The surface this binder covers is a helical face of an esterase from the grass family (Poaceae), where arginines and lysines flank a patch of nonpolar side chains. Every statement about binding here, structures and outcomes alike, comes from computation rather than experiment.

Target: MRSSAMRQQLLPCLALLLLAGAASAQAQKYNAVFNFGDSITDTGNLCTSGKPTAITFTQPPYGETYFGTPTCRCSDGRVIVDFLSTKFGVPFLPPSKANGTDFKQGANMAITGATAMDAPFFRGLGLSDKIWNNGPISLQIQWFQQITATVCGDAAACKRYLRDSLVVFGEFGGNDYNAMLFGNYSADQARRYTPKIVNTIIRGVEKVVGMGARDVVVPGVLPIGCFPIYLTVYGTNSSADYDSLGCLRKFNDLSTFHNNLLQAKIARLRKRYGRAARIMYGDFYSAVYDMVQNPKKYGFNAVFEACCGSGGGKYNYANRARCGMPGAAACANPADHLSWDGIHLTEAAYKHISDGWLNGPYSSPPILHT

Starting minibinder: MLTIEEKEEDAIEQAKEEFRELKAEGESFEDALDYVNKVIGFYPSYGDKEGLYREAKRLAKEYLGNQ

Predicted complex (target, then binder):
């Protein structure tokens, strides 16, 4: 009997319609979803921009679980924004750079390799060769403006349209830190630039709110000291460099510093906007760290081993044979691994993060709480 | 690698930047100082953290006036 539906059909039509309408309104809280960010949530923009010779995300075994084929997602399957789109009854978000696409129900500006800061910042640090220079915040905002002009027309119409949309503004910052750290800056040296990176994210949030966005999720950065790539490249023989879970302390301290400052700035935005905007902190860090700390709670047998990689050992990560390259291979069951390729997560991990953002505790406030 | 002195200087320079923004926003002395003390608290503590909080209070008076 499920009759919940059958009982309601036998009720007066108005009561059944009201119950169905209430359930439908909750399931379709947003008429559109717009996502920004980097490889954590890219759903195809890298592929529409052309493919550098070294791009492995277009090769098997990427996409092998849900899609059965590469989709230019940096995972074995779906990423967070795919689960959010499903929850709110909109299609998987088309990449913003796709020609001839209907963006009325949303778009994805995220592109693999994206930074918060523009190229001149990295040039001033001698790091031009450490960025892809393909879609920083400033350019993603331009793409968003172009899309909204086609979807809703003038500024007043766009404000009304975006008020009933969800905007996910991030992850940003991870590739800024990757550029500095893999460019031979220490974590302490990189930390000096965190305020500029966070302020750039916050100015981007202010820009999309000024365009009419009301509900905005602002993700922090991830616990990069737990990632196979960081553990492989920066691992040491000193137990003092690791926390009790086996993550590298100094890189997680950098992530925590970024996230603390970002949350403090979000609190300032909440005070400024009051009821005009609902700015949510998307807590990637705590969601992932809980999976490292409590792997069996999430069905994981591996939290430090890349499912797809090479080299074996604790991390199964080697720069010379990364996932998608000759010599690399996927594990038998991506669903019991936290890490897909050593820097990006499995679909299973992204599902858990999505649930934590929707229902709590890993969004402040949770997306579904009003 | 940064020295203890450089890390403390970074915290103080950030405090100055925050007070400039808070002044421009018209923030009260008490709320601005509370916010800046929170931000200073995020920095590693390798030296005299009480001295940093004293300097933050001095900067609050400089940027926002006496309370």
């Amino acid at each position: 009997m499920r009759s919940s539906a059958m009982r309601q059909q036998l009720l007066p039509c108005l009561a059944l319609l009201l119950l169905a309408g209430a359930a439908s309104a909750q399931a379709q809280k947003y008429n559109a979803v717009f996502n920004f960010g980097d490889s954590i949530t890219d759903t195809g923009n890298l592929c529409t921009s052309g493919k550098p010779t070294a791009i492995t995300f277009t090769q098997p075994p990427y996409g092998e679980t849900y899609f059965g084929t590469p989709t230019c997602r940096c995972s074995d399957g779906r990423v967070i924004v795919d689960f959010l789109s499903t929850k709110f009854g909109v299609p998987f978000l088309p990449p913003s750079k796709a020609n001839g696409t209907d963006f009325k129900q949303g778009a994805n500006m995220a592109i693999t390799g994206a930074t918060a800061m523009d190229a001149p910042f990295f040039r001033g640090l001698g790091l031009s060769d450490k960025i892809w220079n393909n879609g920083p915040i400033s350019l993603q905002i331009q793409w968003f403006q172009q899309i909204t002009a086609t979807v809703c027309g003038d500024a007043a119409a766009c404000k009304r349209y975006l008020r009933d949309s969800l905007v996910v503004f991030g992850e940003f910052g991870g590739n800024d830190y990757n550029a500095m750290l893999f460019g031979n800056y220490s974590a302490d040296q990189a930390r000096r630039y965190t305020p500029k990176i966070v302020n750039t994210i916050i100015r981007g949030v202010e820009k999309v709110v000024g365009m009419g966005a009301r509900d905005v999720v602002v993700p922090g950065v991830l616990p990069i000291g737990c990632f196979p790539i960081y553990l492989t490249v920066y691992g040491t023989n000193s137990s003092a460099d690791y926390d009790s879970l086996g993550c590298l302390r100094k890189f997680n301290d950098l992530s925590t510093f970024h996230n603390n400052l970002l949350q403090a700035k979000i609190a300032r935005l909440r005070k400024r906007y009051g009821r005009a905007a609902r700015i949510m902190y998307g807590d990637f860090y705590s969601a992932v760290y809980d999976m490292v700390q409590n792997p069996k709670k999430y069905g994981f047998n591996a939290v430090f081993e890349a499912c797809c990689g090479s080299g074996g050992g604790k991390y199964n990560y080697a720069n010379r044979a990364r996932c998608g390259m000759p010599g690399a291979a996927a594990c038998a069951n991506p669903a019991d691994h936290l890490s897909w390729d050593g820097i990006h997560l499995t679909e299973a991990a992204y599902k858990h993060i999505s649930d934590g953002w929707l229902n709590g505790p890993y969004s402040s406030p949770p997306i579904l709480h009003t | 690698m940064l020295t203890i002195e450089e890390k403390e200087e970074d915290a103080i320079e950030q405090a100055k930047e925050e007070f400039r923004e808070l002044k421009a926003e018209g923030e009260s002395f008490e709320d601005a100082l509370d916010y800046v003390n929170k931000v200073i608290g995020f920095y590693p503590s390798y030296g005299d953290k009480e001295g940093l909080y004293r300097e933050a209070k001095r900067l609050a008076k400089e940027y926002l006036g006496n309370q």

Residues numbered up to 67 are the binder's, and all higher numbers are the target's. Each round makes swaps in the baseline, the best design so far, and they carry forward only if they improve on it.

Binder Leu2 rests against target Asp188 and Arg192, while Lys7, in helix 1, forms a salt bridge with Asp188. What do Leu2Ile and Lys7Phe do?

Predicted binding is weaker. Ile2 adds Gln189 and Phe7 lies against Asp188 and Arg191, but these contacts probably cannot repay the lost charge pair.

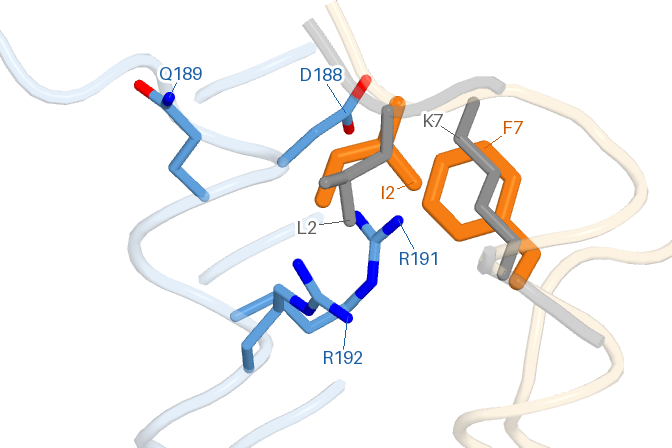
Leu2Ile and Lys7Phe beside Asp188, Gln189, Arg191 and Arg192, with old side chains gray, new ones orange and target residues blue. These views use one predicted model apiece and draw its polar contacts as dashes; the discussion ignores those that don't recur across predictions.

Tyr35, in helix 2, contacts Ala264 and Arg268, and Glu50, in helix 3, has no lasting target partner. How do Tyr35Phe and Glu50Lys fare?

They score above the baseline and are kept. Phe35 also reaches Lys265. Losing the hydroxyl may suit that lysine's hydrocarbon stem, though Lys50 could contribute indirectly.

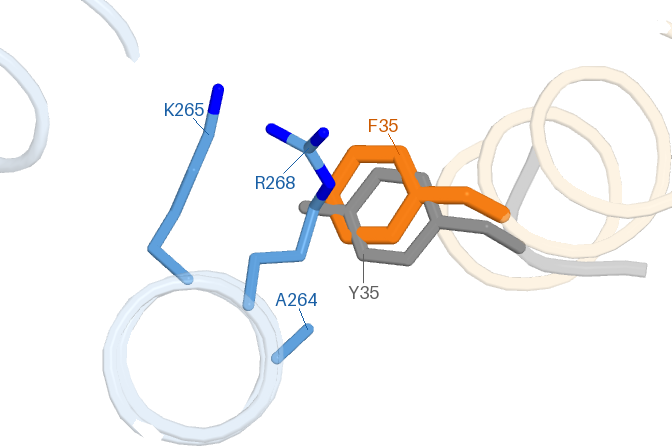
Tyr35Phe with Ala264, Lys265 and Arg268.

Gln14, in helix 1, touches Pro195, and loop residue Glu27 pairs with Arg268 and Lys271. What follows from Gln14Leu and Glu27Tyr?

The design scores level with the baseline, which stays. Leu14 retains Pro195, while Tyr27 only grazes its partners. New bridges from Glu18 and Glu21 to Arg268 may compensate.

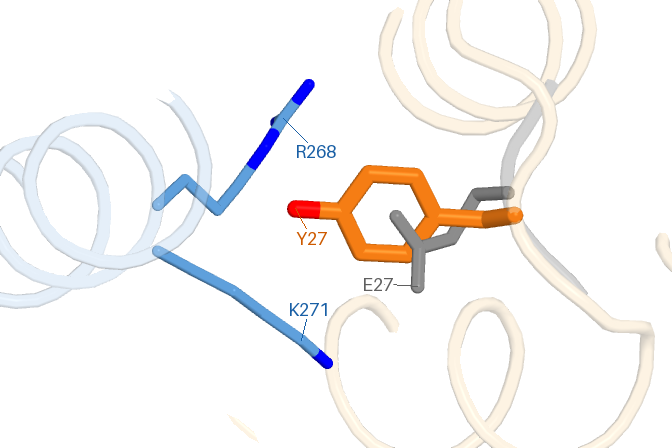
Glu27Tyr with Arg268 and Lys271.

Glu25, in helix 1, pairs with Arg268, and loop residue Pro44 leans on Arg191. What about Glu25Asp with Pro44Ala?

The combination is predicted to be damaging. Asp25 bridges both Arg268 and Arg272, but Ala44 loses Arg191 and Leu2 loses Gln189, so reduced packing is a plausible cause.

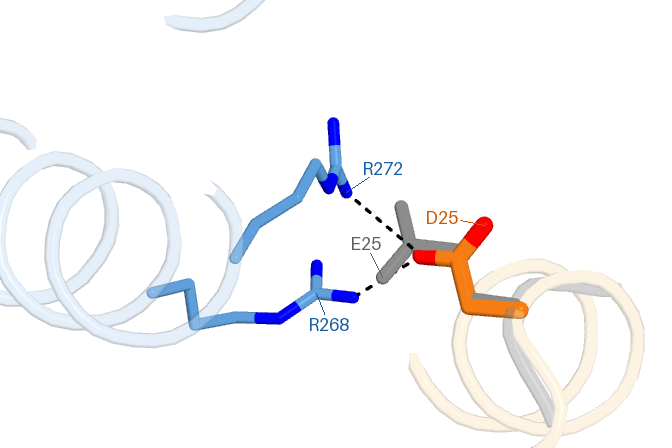
Glu25Asp with Arg268 and Arg272.

Gln14 sits on Pro195, and Glu21, further along helix 1, bridges Arg203 and Lys265. How do Gln14His and Glu21Asn compare?

Predicted binding is stronger, and both enter the baseline. His14 spans Pro195 and Leu261, although Val39 loosens from Leu261 and Asn21 merely brushes Asn199. The ring may cover the nonpolar patch better than glutamine.

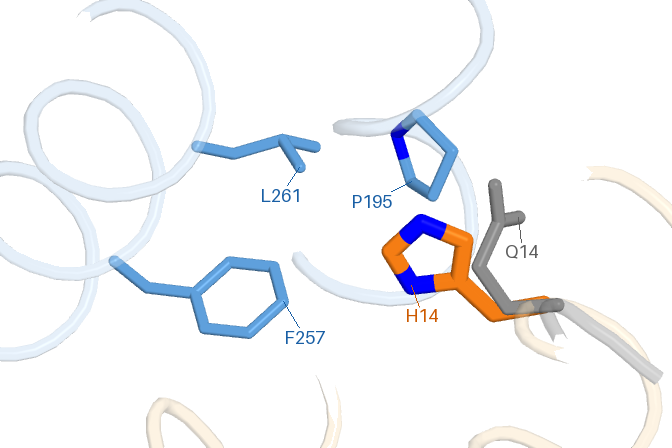
Gln14His with Pro195, Phe257 and Leu261.

Glu25 bridges Arg268 and Arg272, while loop residue Tyr43 lies against Phe257. What happens with Glu25Trp and Tyr43Glu?

This round scores far below the baseline. Trp25 spreads from Ile202 to Arg272 and hydrogen-bonds to Glu206, but the salt bridges vanish, as does Tyr46's hydrogen bond to Arg191. Glu43 still meets Phe257, probably a poor neighbor for a charge.

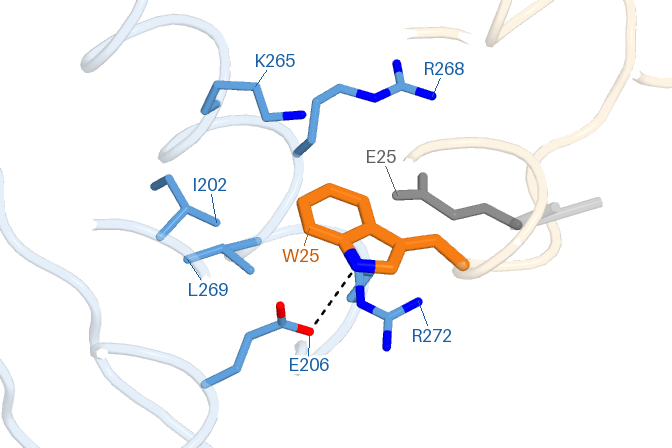
Glu25Trp with Ile202, Glu206, Arg268 and Arg272.

Ile4, in helix 1, makes no stable target contact, and Asn21 skims Asn199. Do Ile4Thr and Asn21Glu matter?

Predicted binding is about the same, so neither is kept. Thr4 stays unengaged, while Glu21 hydrogen-bonds to Asn199 and bridges Lys265. Competition from water may limit what these bonds are worth.

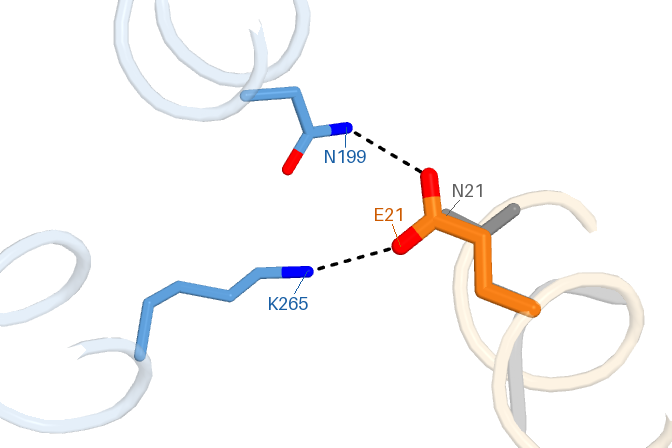
Asn21Glu with Asn199 and Lys265.

Asn21 has only a light touch on Asn199, as does Val39, in helix 2, on Leu261. What if Asn21Glu comes with Val39Ile?

The pair is predicted to be tolerated, leaving the baseline unchanged. Glu21 bridges Lys265 and the longer Ile39 settles against Leu261, apparently adding little.

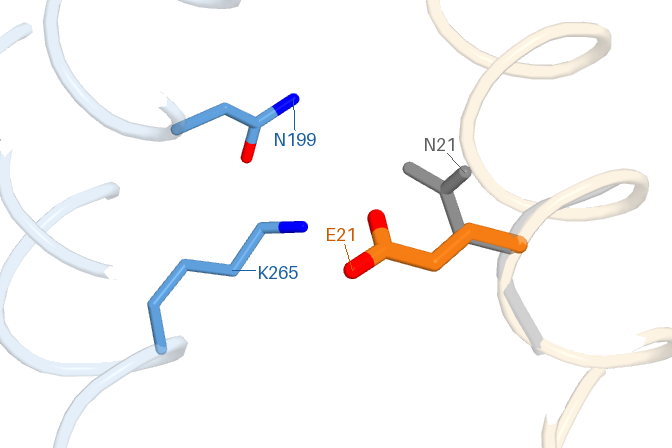
Asn21Glu near Asn199 and Lys265.

With Ile4 unengaged, Asn21 near Asn199 and Val39 near Leu261, what do Ile4Thr, Asn21Glu and Val39Ile do together?

They score alongside the baseline and are set aside. Glu21 engages Asn199 and Lys265, and Ile39 meets Leu261, again suggesting that extra contacts need not pay.

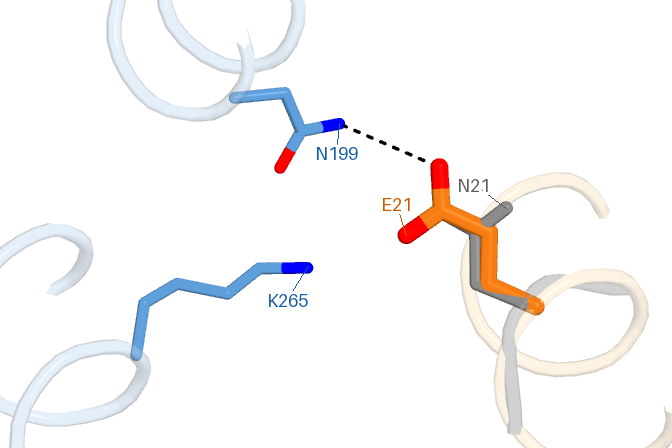
Asn21Glu beside Asn199 and Lys265.

Loop residue Gly47 has no regular target partner, and Asn21 and Val39 still graze Asn199 and Leu261. How do Asn21Glu, Val39Ile and Gly47Leu fare?

The set is predicted to be advantageous and becomes the baseline. Glu21 bridges Lys265 and Ile39 contacts Leu261, but those swaps were neutral as a pair, which points to Leu47. Contacts do not explain this, since Leu47 gains no partner and Tyr46 loses its bond to Arg191. Replacing glycine may stiffen the loop.

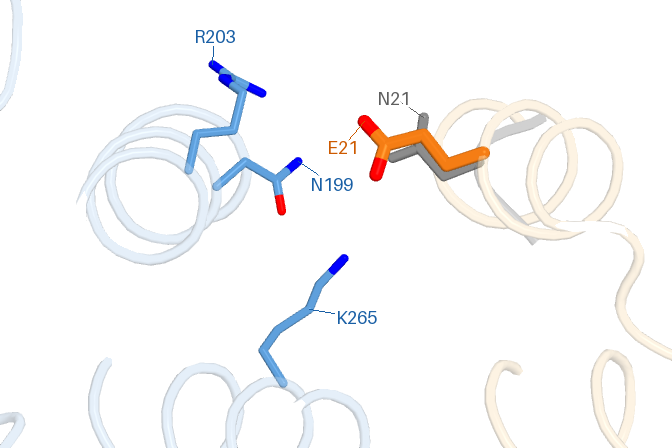
Asn21Glu with Asn199, Arg203 and Lys265.

Phe35 covers Ala264, Lys265 and Arg268, while loop residue Tyr46 brushes Asp188. What comes of Phe35Tyr and Tyr46Glu?

Predicted binding hardly moves, and the baseline stands. Tyr35 gives up Lys265 and Glu46 finds no partner, so neither lost contact seems essential.

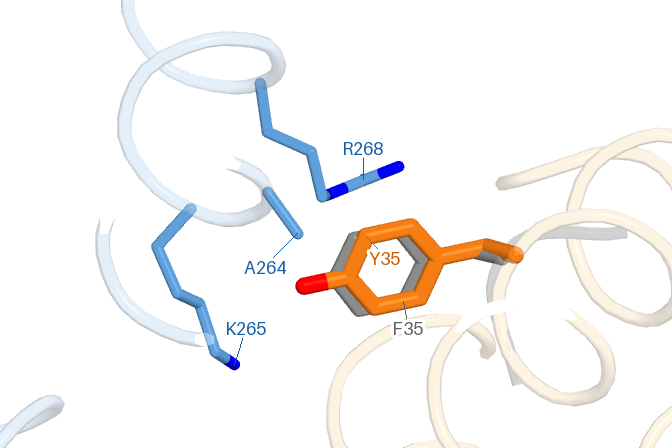
Phe35Tyr with Ala264, Lys265 and Arg268.

Leu2 touches Asp188, Gln189 and Arg192, and Glu25 bridges Arg268 and Arg272. Phe42, in helix 2, nestles among Phe257, Asn260, Leu261 and Ala264. What do Leu2Ala, Glu25Tyr and Phe42Ser do?

Predicted binding is far weaker, and the binder shifts position. Ala2 keeps only Asp188, Tyr25 trades its bridges for a hydrogen bond to Glu206, and Ser42 disengages. Lys7 and Glu21 also lose their bridges. Vacating the nonpolar patch is probably costly, though no swap is isolated.

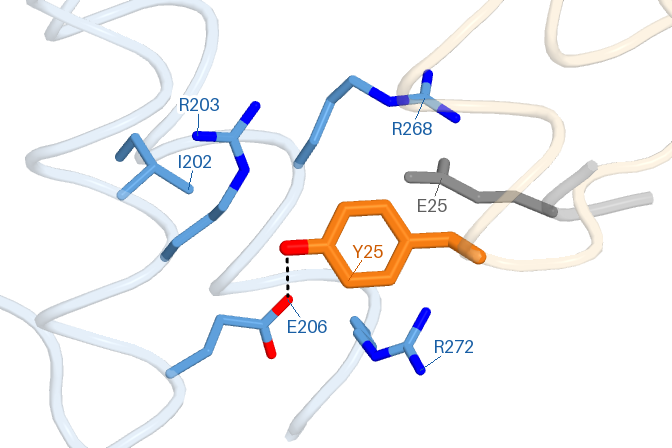
Glu25Tyr with Glu206, Arg268 and Arg272.

His14 spans Pro195 and Leu261, and Phe35 lies over Ala264, Lys265 and Arg268. Where do His14Tyr and Phe35Glu land?

They score below the baseline. Tyr14 retains only Pro195 and Glu35 only Arg268, while Phe42 slips off Ala264. Even beside positive charges, position 35 may be better served by a ring than an acid.

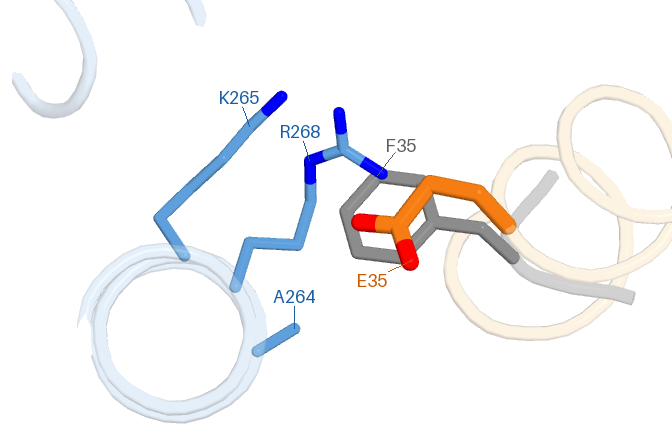
Phe35Glu with Ala264, Lys265 and Arg268.

His14 contacts Pro195 and Leu261, Glu27 pairs with Arg268, and Tyr43 meets Phe257. What about His14Val, Glu27Tyr and Tyr43Phe?

Together they are predicted to be severely damaging. Val14 misses Leu261, Glu18 takes over the bridge to Arg268, and Phe43 stays on Phe257. Because Glu27Tyr appeared in a neutral round, losing the histidine or Tyr43's hydroxyl seems the likelier cause.

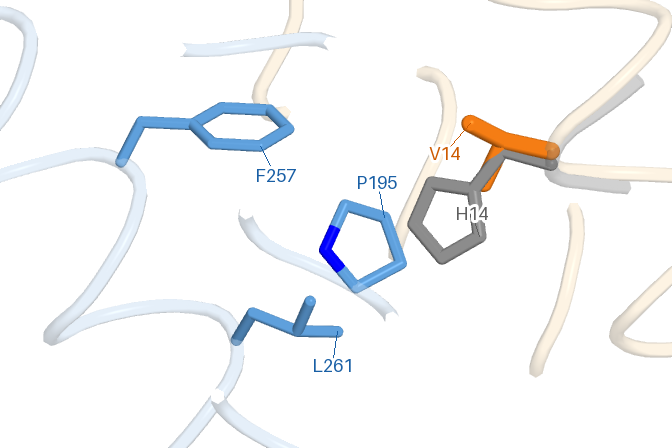
His14Val with Pro195, Phe257 and Leu261.

Phe35 rests on Ala264, Lys265 and Arg268, and Ile39 on Leu261. What follows the reversions Phe35Tyr and Ile39Val?

They are predicted to be tolerated, with no gain to carry forward. Tyr35 drops Lys265 and Val39 still reaches Leu261, so either ring and either branched side chain appear adequate.

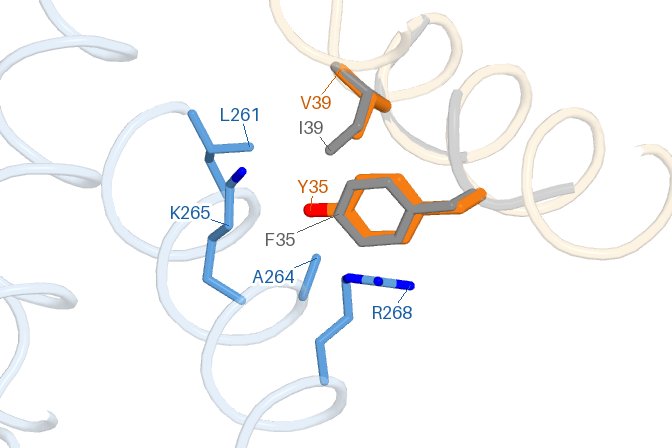
Phe35Tyr and Ile39Val with Leu261, Ala264, Lys265 and Arg268.

His14 lies against Pro195 and Leu261, and Tyr43 against Phe257. How do His14Phe and Tyr43His compare?

The design scores far below the baseline. Phe14 adds Phe257 and His43 adds Arg191, but Leu2 loses Gln189 and Arg192, and Lys7 no longer nestles against Asp188. The new rings may pry that end of the binder away.

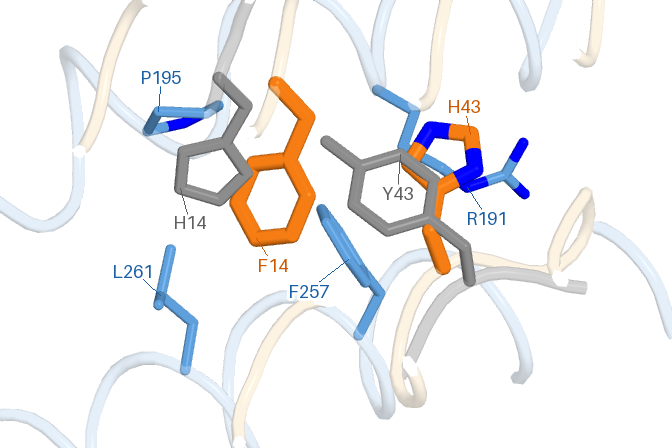
His14Phe and Tyr43His with Arg191, Pro195, Phe257 and Leu261.

The best design comes from the round that introduces Leu47. It carries Gln14His, Tyr35Phe, Val39Ile, Gly47Leu and Glu50Lys, with Glu21 restored. Its predicted binding is far stronger than the starting design's, and its interface is modelled with confidence.

Final minibinder: MLTIEEKEEDAIEHAKEEFRELKAEGESFEDALDFVNKIIGFYPSYLDKKGLYREAKRLAKEYLGNQ

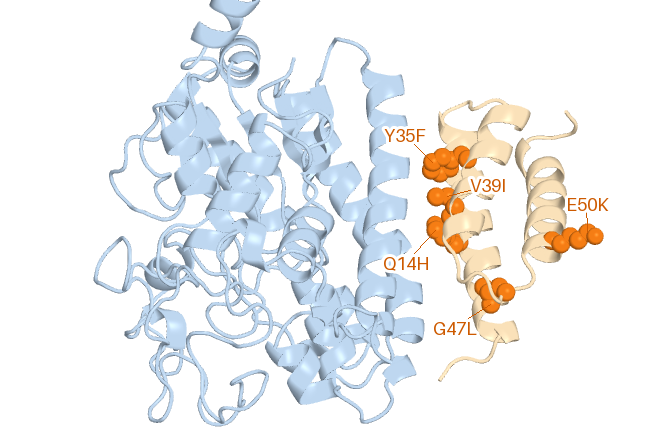
The final complex, with the target pale blue, the binder pale orange and side chains that differ from the start as orange spheres.

The predictions favor a binder that covers the target's Pro195, Phe257, Leu261 and Ala264 with histidine at 14, phenylalanine or tyrosine at 35, isoleucine or valine at 39, Phe42 and Tyr43. Around this center they favor complementary charges: Lys7 for Asp188, Asp10 for Arg192, and glutamates at 18, 21, 25 and 27 for Lys265, Arg268 and Arg272, though those at 21 and 27 look dispensable. Leu2 and Pro44 supply nonpolar contact at the edge, and leucine at 47 seems to help indirectly.

Swaps come in groups, so individual blame is uncertain, but the predictions disfavor designs that shrink Phe42 or Pro44, put acids at 35 or 43, replace His14, or exchange Lys7 or Glu25 for aromatic rings, even when those rings touch more of the target.